The target is an HK97 gp10 family phage protein from Propionibacteriales, possibly a single domain of it: MTSSRAEDARRRLELAEQQARREAGEAQVLIDEFVAEARRRGMPTVPLKARTLDGHLVKTDKRGWYLRQNHSIAIDEDVGYHYLVVPGGFMERIRGVQLPGTQPTLVIGRGGRDGETGYLREFLGWVLEGRVNQKD

The starting design is a 70-residue minibinder: NELEEMIKELEEEIKIVEEMMDKVGEMAKEGKDDKELLRKLHAIYQELIKASNPLGAQLLELEEALAAAQ

Predicted complex (target, then binder):
């Protein structure tokens, strides 16, 4: 690859990263508004659980609201955004796991066969309407 | 029509990503006692999720364009 092509590729990567940060900022605003509204409505948080890759349900260090029916994504009460799949191991089944959080997006892909692609705003709205089951 | 074919092709790309995620899960079940393997599989799983999000965004944009053309 010529020097000019390498510079173009670097520039495109930088622009994509900047765009992703702006999208994450917009998504975070929606999440902040959701948490404020959920609290105003008195919607209780639940202890969030994750699943290991090998299929076990484990405790986490977060409380909040599940965003999707398959419980693959949640919003914690401190406005964090979490994918709820973790590596696994028997100690995690006993101790639980710590969730590091992830950068939110305005569109959520299926993330596997059991999910559906959709807008973050719609998923958040359905939670506020009580349409997403919060019980394990 | 052109939009419908683009949607179909994109859905096939998403299916491939989903099949790869399924295989990562199968490997995790087979290697459940191997902590280093599980860590690596989880990293791969996270990259597959990241790959699926922009595909989902493109799918929704195409579906909106199709609806607007009708």
């Amino acid at each position: 690859m010529t020097s000019s092509r390498a510079e173009d590729a670097r520039r495109r990567l930088e622009l994509a990263e900047q765009q992703a940060r702006r999208e994450a900022g917009e998504a975070q605003v929606l999440i902040d508004e959701f948490v404020a509204e959920a609290r105003r409505r008195g919607m209780p948080t639940v202890p969030l659980k994750a699943r290991t890759l090998d299929g076990h349900l484990v405790k986490t260090d977060k409380r909040g609201w599940y965003l999707r029916q398959n419980h693959s994504i949640a919003i914690d009460e401190d406005v964090g955004y979490h994918y709820l799949v973790v590596p696994g191991g028997f100690m995690e089944r006993i101790r639980g796991v710590q969730l590091p959080g992830t950068q939110p997006t305005l569109v959520i892909g299926r993330g596997g066969r059991d999910g559906e692609t959709g807008y973050l705003r719609e998923f958040l709205g359905w939670v506020l309407e009580g349409r997403v089951n919060q019980k394990d | 029509n052109e939009l419908e074919e683009m949607i179909k092709e994109l859905e096939e790309e998403i299916k491939i990503v989903e099949e790869m995620m399924d295989k990562v899960g199968e490997m995790a079940k087979e290697g459940k006692d191997d902590k280093e393997l599980l860590r690596k599989l989880h990293a791969i799983y996270q990259e597959l999720i990241k790959a699926s999000n922009p595909l989902g965004a493109q799918l929704l944009e195409l579906e909106e364009a199709l609806a607007a053309a009708q």

The site is mostly loops. Around Y83, which sits on a strand, the target presents L53 and D54, the stretch from V85 to G89, another from V107 to R113, and T117 to Y119. The binder lays two helices across this surface. All structures and changes in binding described here are computed, not measured. Each mutant is made from the current lead, initially the starting design, and compared with it.

Which direction does predicted affinity move with V24→M and N53→F? Sharply downward. On helix 1, binder V24 only grazes target L53, while on helix 2, binder N53 hydrogen-bonds to target Y83 and the backbone of G109. Phenylalanine cannot make those bonds and needs more room, a plausible cause, but the mutant has no reliable modelled pose and either edit could contribute.

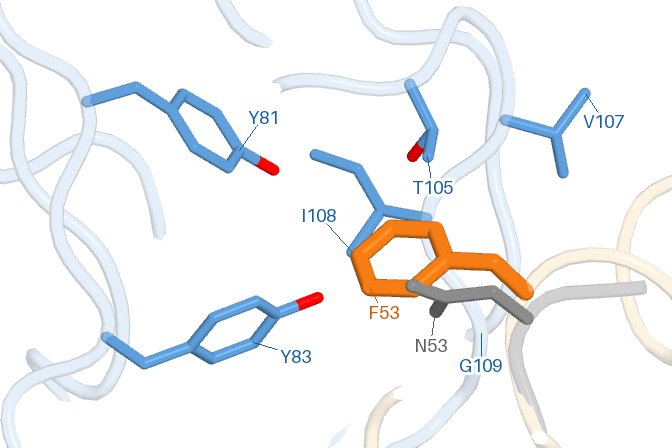
N53→F overlaid on the lead's pose near target Y83, V107 and G109, with the old side chain gray, the new one orange and target residues blue. Each close-up shows one of several predicted models, with close polar atoms joined by dashes; the text goes by what most predictions agree on, which may be fewer bonds.

Do M21→Q and A57→L leave predicted binding unchanged? No, it goes down. Binder M21, on helix 1, rests against target G111, whereas glutamine hydrogen-bonds to the backbone of target G112. On helix 2, binder position 57 meets target V107 as either alanine or leucine. The new bond may not repay the lost nonpolar contact, or leucine may be too bulky.

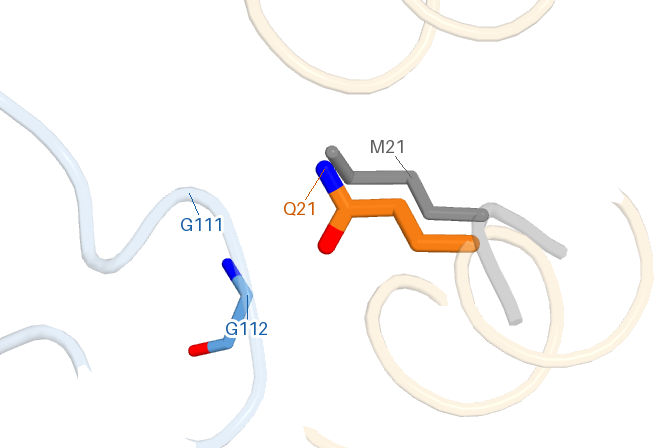
M21→Q beside target G111 and G112.

Which better describes the L38→F mutant: a stronger predicted binder than the current lead, or a weaker one? A weaker one. Binder L38, early in helix 2, lightly brushes target L53 and P87 to G89. With phenylalanine there, the binder cannot be placed with confidence, so contacts do not explain the loss.

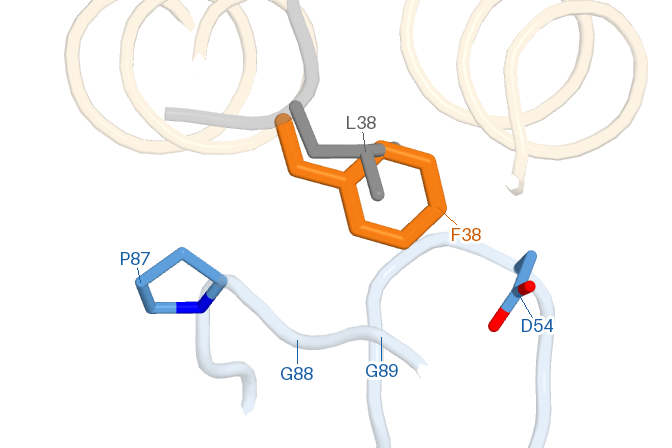
L38→F near target D54, P87, G88 and G89.

How does the mutant with L38→M and L60→F stack up against the current lead on predicted binding? Behind it. Methionine reaches target D54. Farther along helix 2, binder L60 nestles among target V107, T117, G118 and Y119; phenylalanine loses V107, and binder E64 loses its hydrogen bond to target Y119. The rigid ring may fit this patch less well, though its effect is not isolated.

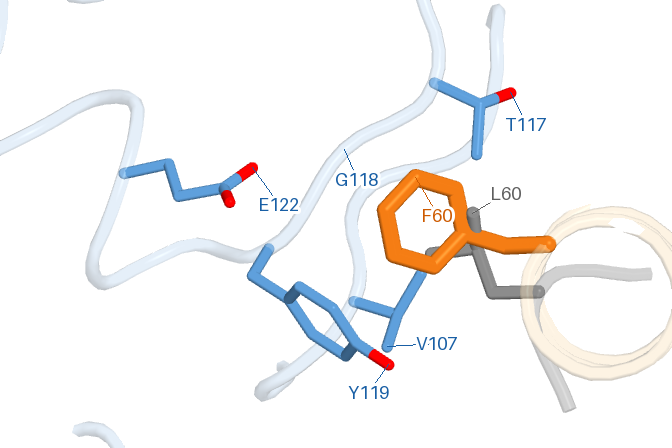
L60→F among target V107, T117, G118 and Y119.

True or false: the mutant with K29→E and H42→V is predicted to outperform the current lead. False, it is expected to underperform. Binder K29, on helix 1, lies against target D54, while glutamate hardly reaches it, perhaps because like charges repel. On helix 2, valine keeps binder H42's contacts with target V86 and P87 and adds L53, but gives up the hydrogen bond to the V85 backbone. Binder Q46 now bonds to that backbone and binder K50 meets target Y83, apparently without making up the difference.

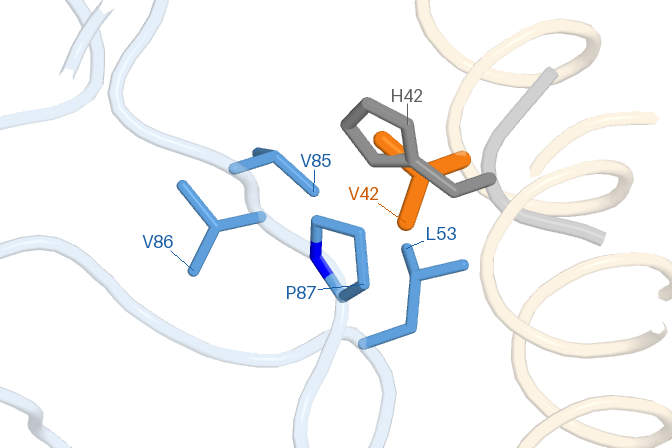
H42→V beside target L53, V85, V86 and P87.

Relative to the current lead, is the A28→Y mutant modelled as a tighter or a looser binder? Looser. Binder A28, late in helix 1, sets its methyl group against target L53 and D54. No dependable pose emerges for tyrosine, but a reasonable inference is that this close approach leaves too little space for a ring.

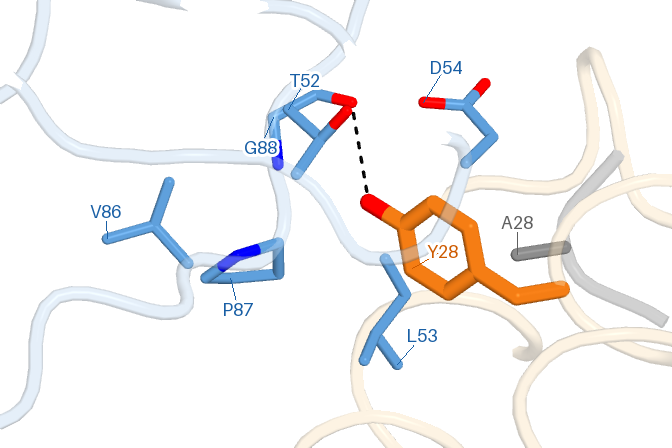
A28→Y near target L53, D54 and P87.

Which way does computed affinity move with H42→K and N53→I? Far downward. In the lead, binder H42 hydrogen-bonds to the target backbone at V85, and binder N53 to target Y83 and G109. Isoleucine has no polar side-chain group, and lysine has a different reach from histidine. Both anchors may therefore be disturbed, although the mutant's placement is uncertain.

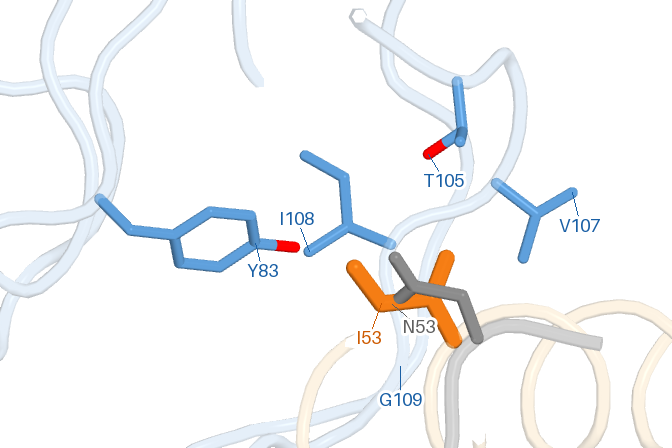
N53→I overlaid on the lead's pose near target Y83, V107 and G109.

Do I49→M and L60→M leave modelled binding unchanged? No, it falls steeply. Binder I49, midway along helix 2, presses on target Y83, and binder L60 covers the patch around target V107 and Y119. Both edits swap a branched side chain for a more flexible one. Without a trustworthy pose, this pair alone cannot show which matters.

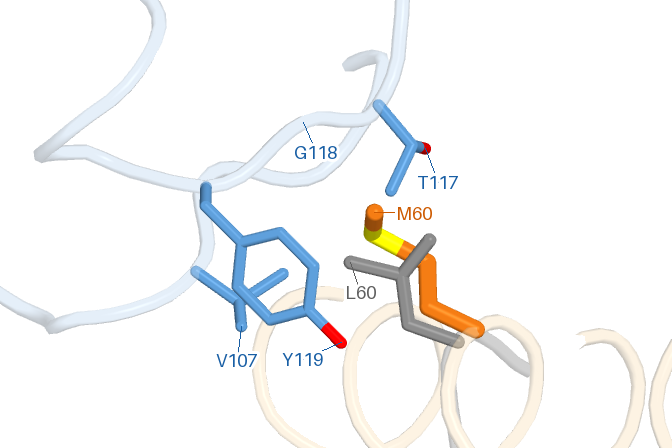
L60→M among target V107, T117, G118 and Y119.

Is the mutant with I49→M alone predicted to be a stronger binder than the current lead, or a weaker one? A much weaker one, so this edit suffices for a large loss. The pose is again unresolved. Since methionine is also hydrophobic, the likely lesson concerns shape: compact, branched isoleucine seems to suit the ring of target Y83 better than a long, mobile chain.

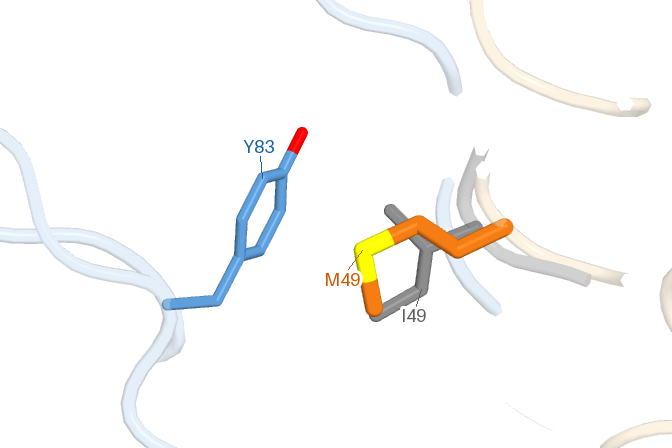
I49→M overlaid on the lead's pose beside target Y83.

How does the mutant with K15→E and V24→I compare with the current lead on predicted binding? Far ahead of it, and both edits carry forward. Isoleucine settles against target L53, which valine only grazes, and binder I49 gains contact with target G111. Binder position 15, on helix 1, has no consistent target contact before or after, but reversing its charge could favor an approach to target R110 and R113. This comparison cannot divide the credit.

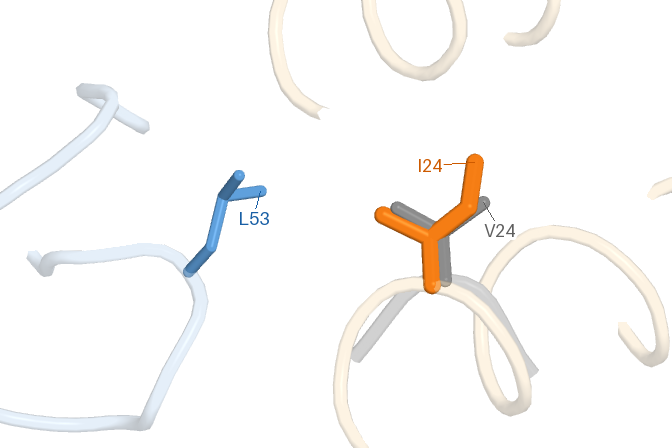
V24→I beside target L53.

True or false: the mutant with K29→E and N53→D is expected to bind better than the current lead. False, it is predicted to do far worse. Aspartate is about the size of asparagine but adds a charge and lacks its hydrogen-bond donor, which may spoil the bonds to target Y83 and G109. Glutamate would again put an acid near target D54. Both explanations are tentative, since no convincing pose is found.

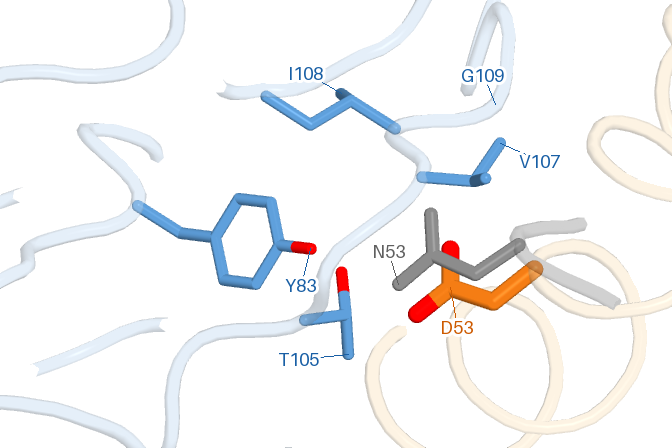
N53→D overlaid on the lead's pose near target Y83, I108 and G109.

Relative to the current lead, is the M21→K mutant a tighter or a looser binder in the prediction? Looser. Methionine's contact with target G111 disappears, and lysine finds no lasting partner. Binder I49 also loses target G111, while binder E18 shifts its packing from target G112 to R110. A nonpolar side chain probably suits these exposed glycines better than a positive one, consistent with the earlier mutant carrying polar glutamine here.

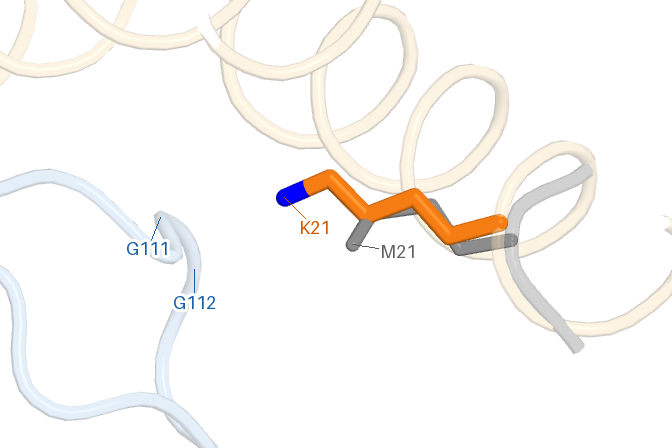
M21→K beside target G111 and G112.

Which direction does predicted affinity move with Q46→I? Upward, and this mutant becomes the current lead. Binder Q46, on helix 2, only skims target Y83 and V85, whereas isoleucine sits against Y83. Binder K50 joins it there, although binder I49 loses target G111. Fuller nonpolar cover of the tyrosine ring is the likely benefit.

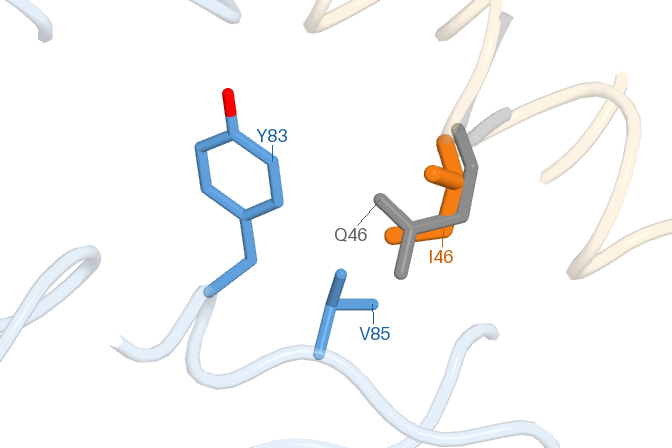
Q46→I beside target Y83 and V85.

Does I24→V leave computed binding unchanged? Yes, essentially, and the lead keeps isoleucine. In this background valine also rests on target L53, though binder A28 loses contact with target D54. The extra carbon appears to matter little here, which suggests, without proving, that K15→E supplies much of the earlier joint gain.

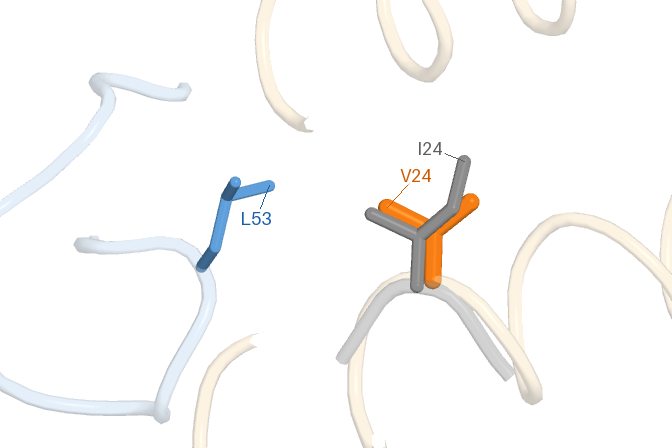
I24→V beside target L53.

Which better describes the mutant with L38→F and A57→S: stronger than the current lead, or weaker? Neither; it is predicted to bind about equally, and neither edit is kept. Phenylalanine extends binder L38's contact with target P87 to G88 and G89, and serine stays against target V107. Binder D33 also meets target G89 and F90, hydrogen-bonding to the F90 backbone. These added contacts bring no clear gain. Because L38→F alone sets the starting design back, its effect may depend on the surrounding sequence.

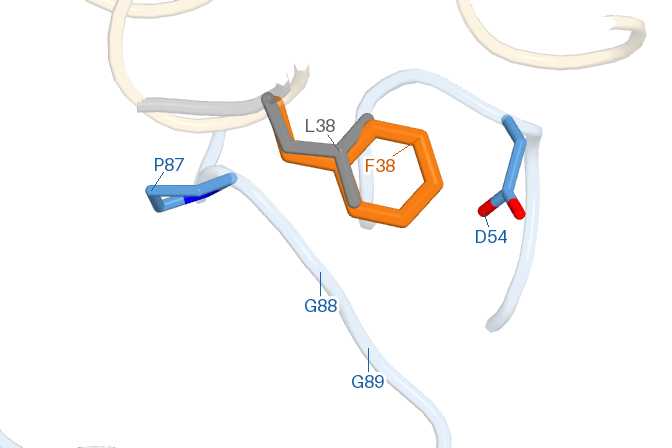
L38→F near target D54, P87, G88 and G89.

How does the mutant with E18→A and E64→K stack up against the current lead on predicted binding? Ahead of it, and both edits are kept. On helix 1, alanine retains contact with target G112 but gives up binder E18's salt bridge to target R110 and its contact with R113. Late in helix 2, lysine loses the hydrogen bond to target Y119 and scarcely touches it. Elsewhere, binder E15 forms a salt bridge with target R110, binder I14 leans on the same arginine, and binder S52 meets target G109, while binder D22 loses packing against target R113. This rearrangement may outweigh the lost bonds, but neither edit is tested alone.

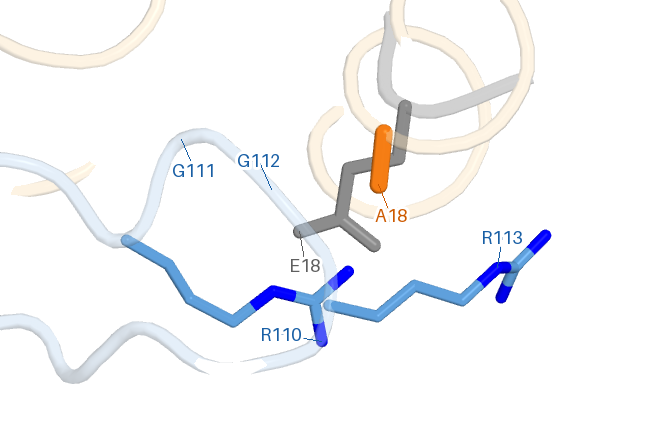
E18→A beside target R110, G111, G112 and R113.

The best design overall carries K15→E, E18→A, V24→I, Q46→I and E64→K. It has a confidently modelled interface and is predicted to bind far better than the start. Its sequence is: NELEEMIKELEEEIEIVAEMMDKIGEMAKEGKDDKELLRKLHAIYIELIKASNPLGAQLLELEKALAAAQ

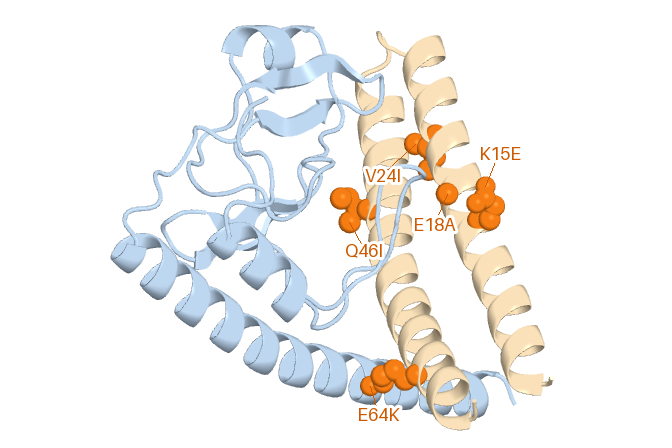
The whole final complex, with the target pale blue, the binder pale orange and side chains that differ from the start as orange spheres.

The predictions favor a binder that surrounds target Y83 with branched hydrophobic side chains. Isoleucine at binder positions 46 and 49 has support from single edits, and even methionine is a poor substitute at 49. They also favor keeping binder N53 and H42, which hydrogen-bond to the target backbone, and binder L60 against target V107 and Y119, although these positions are only edited in pairs.

On helix 1, the predictions favor nonpolar M21 against the target's glycines, small A28 beside target L53 and D54, and isoleucine or valine at 24. Acidic binder residues at 15 and 22 pair with target R110 and R113 in the best design, where alanine serves at 18. The changes to avoid in the binder are a large ring at 28, a positive charge at 21, replacement of the amide at 53 and, less certainly, an acid at 29 facing target D54. Extra bulk at binder position 38 brings no predicted advantage, even when it adds contacts.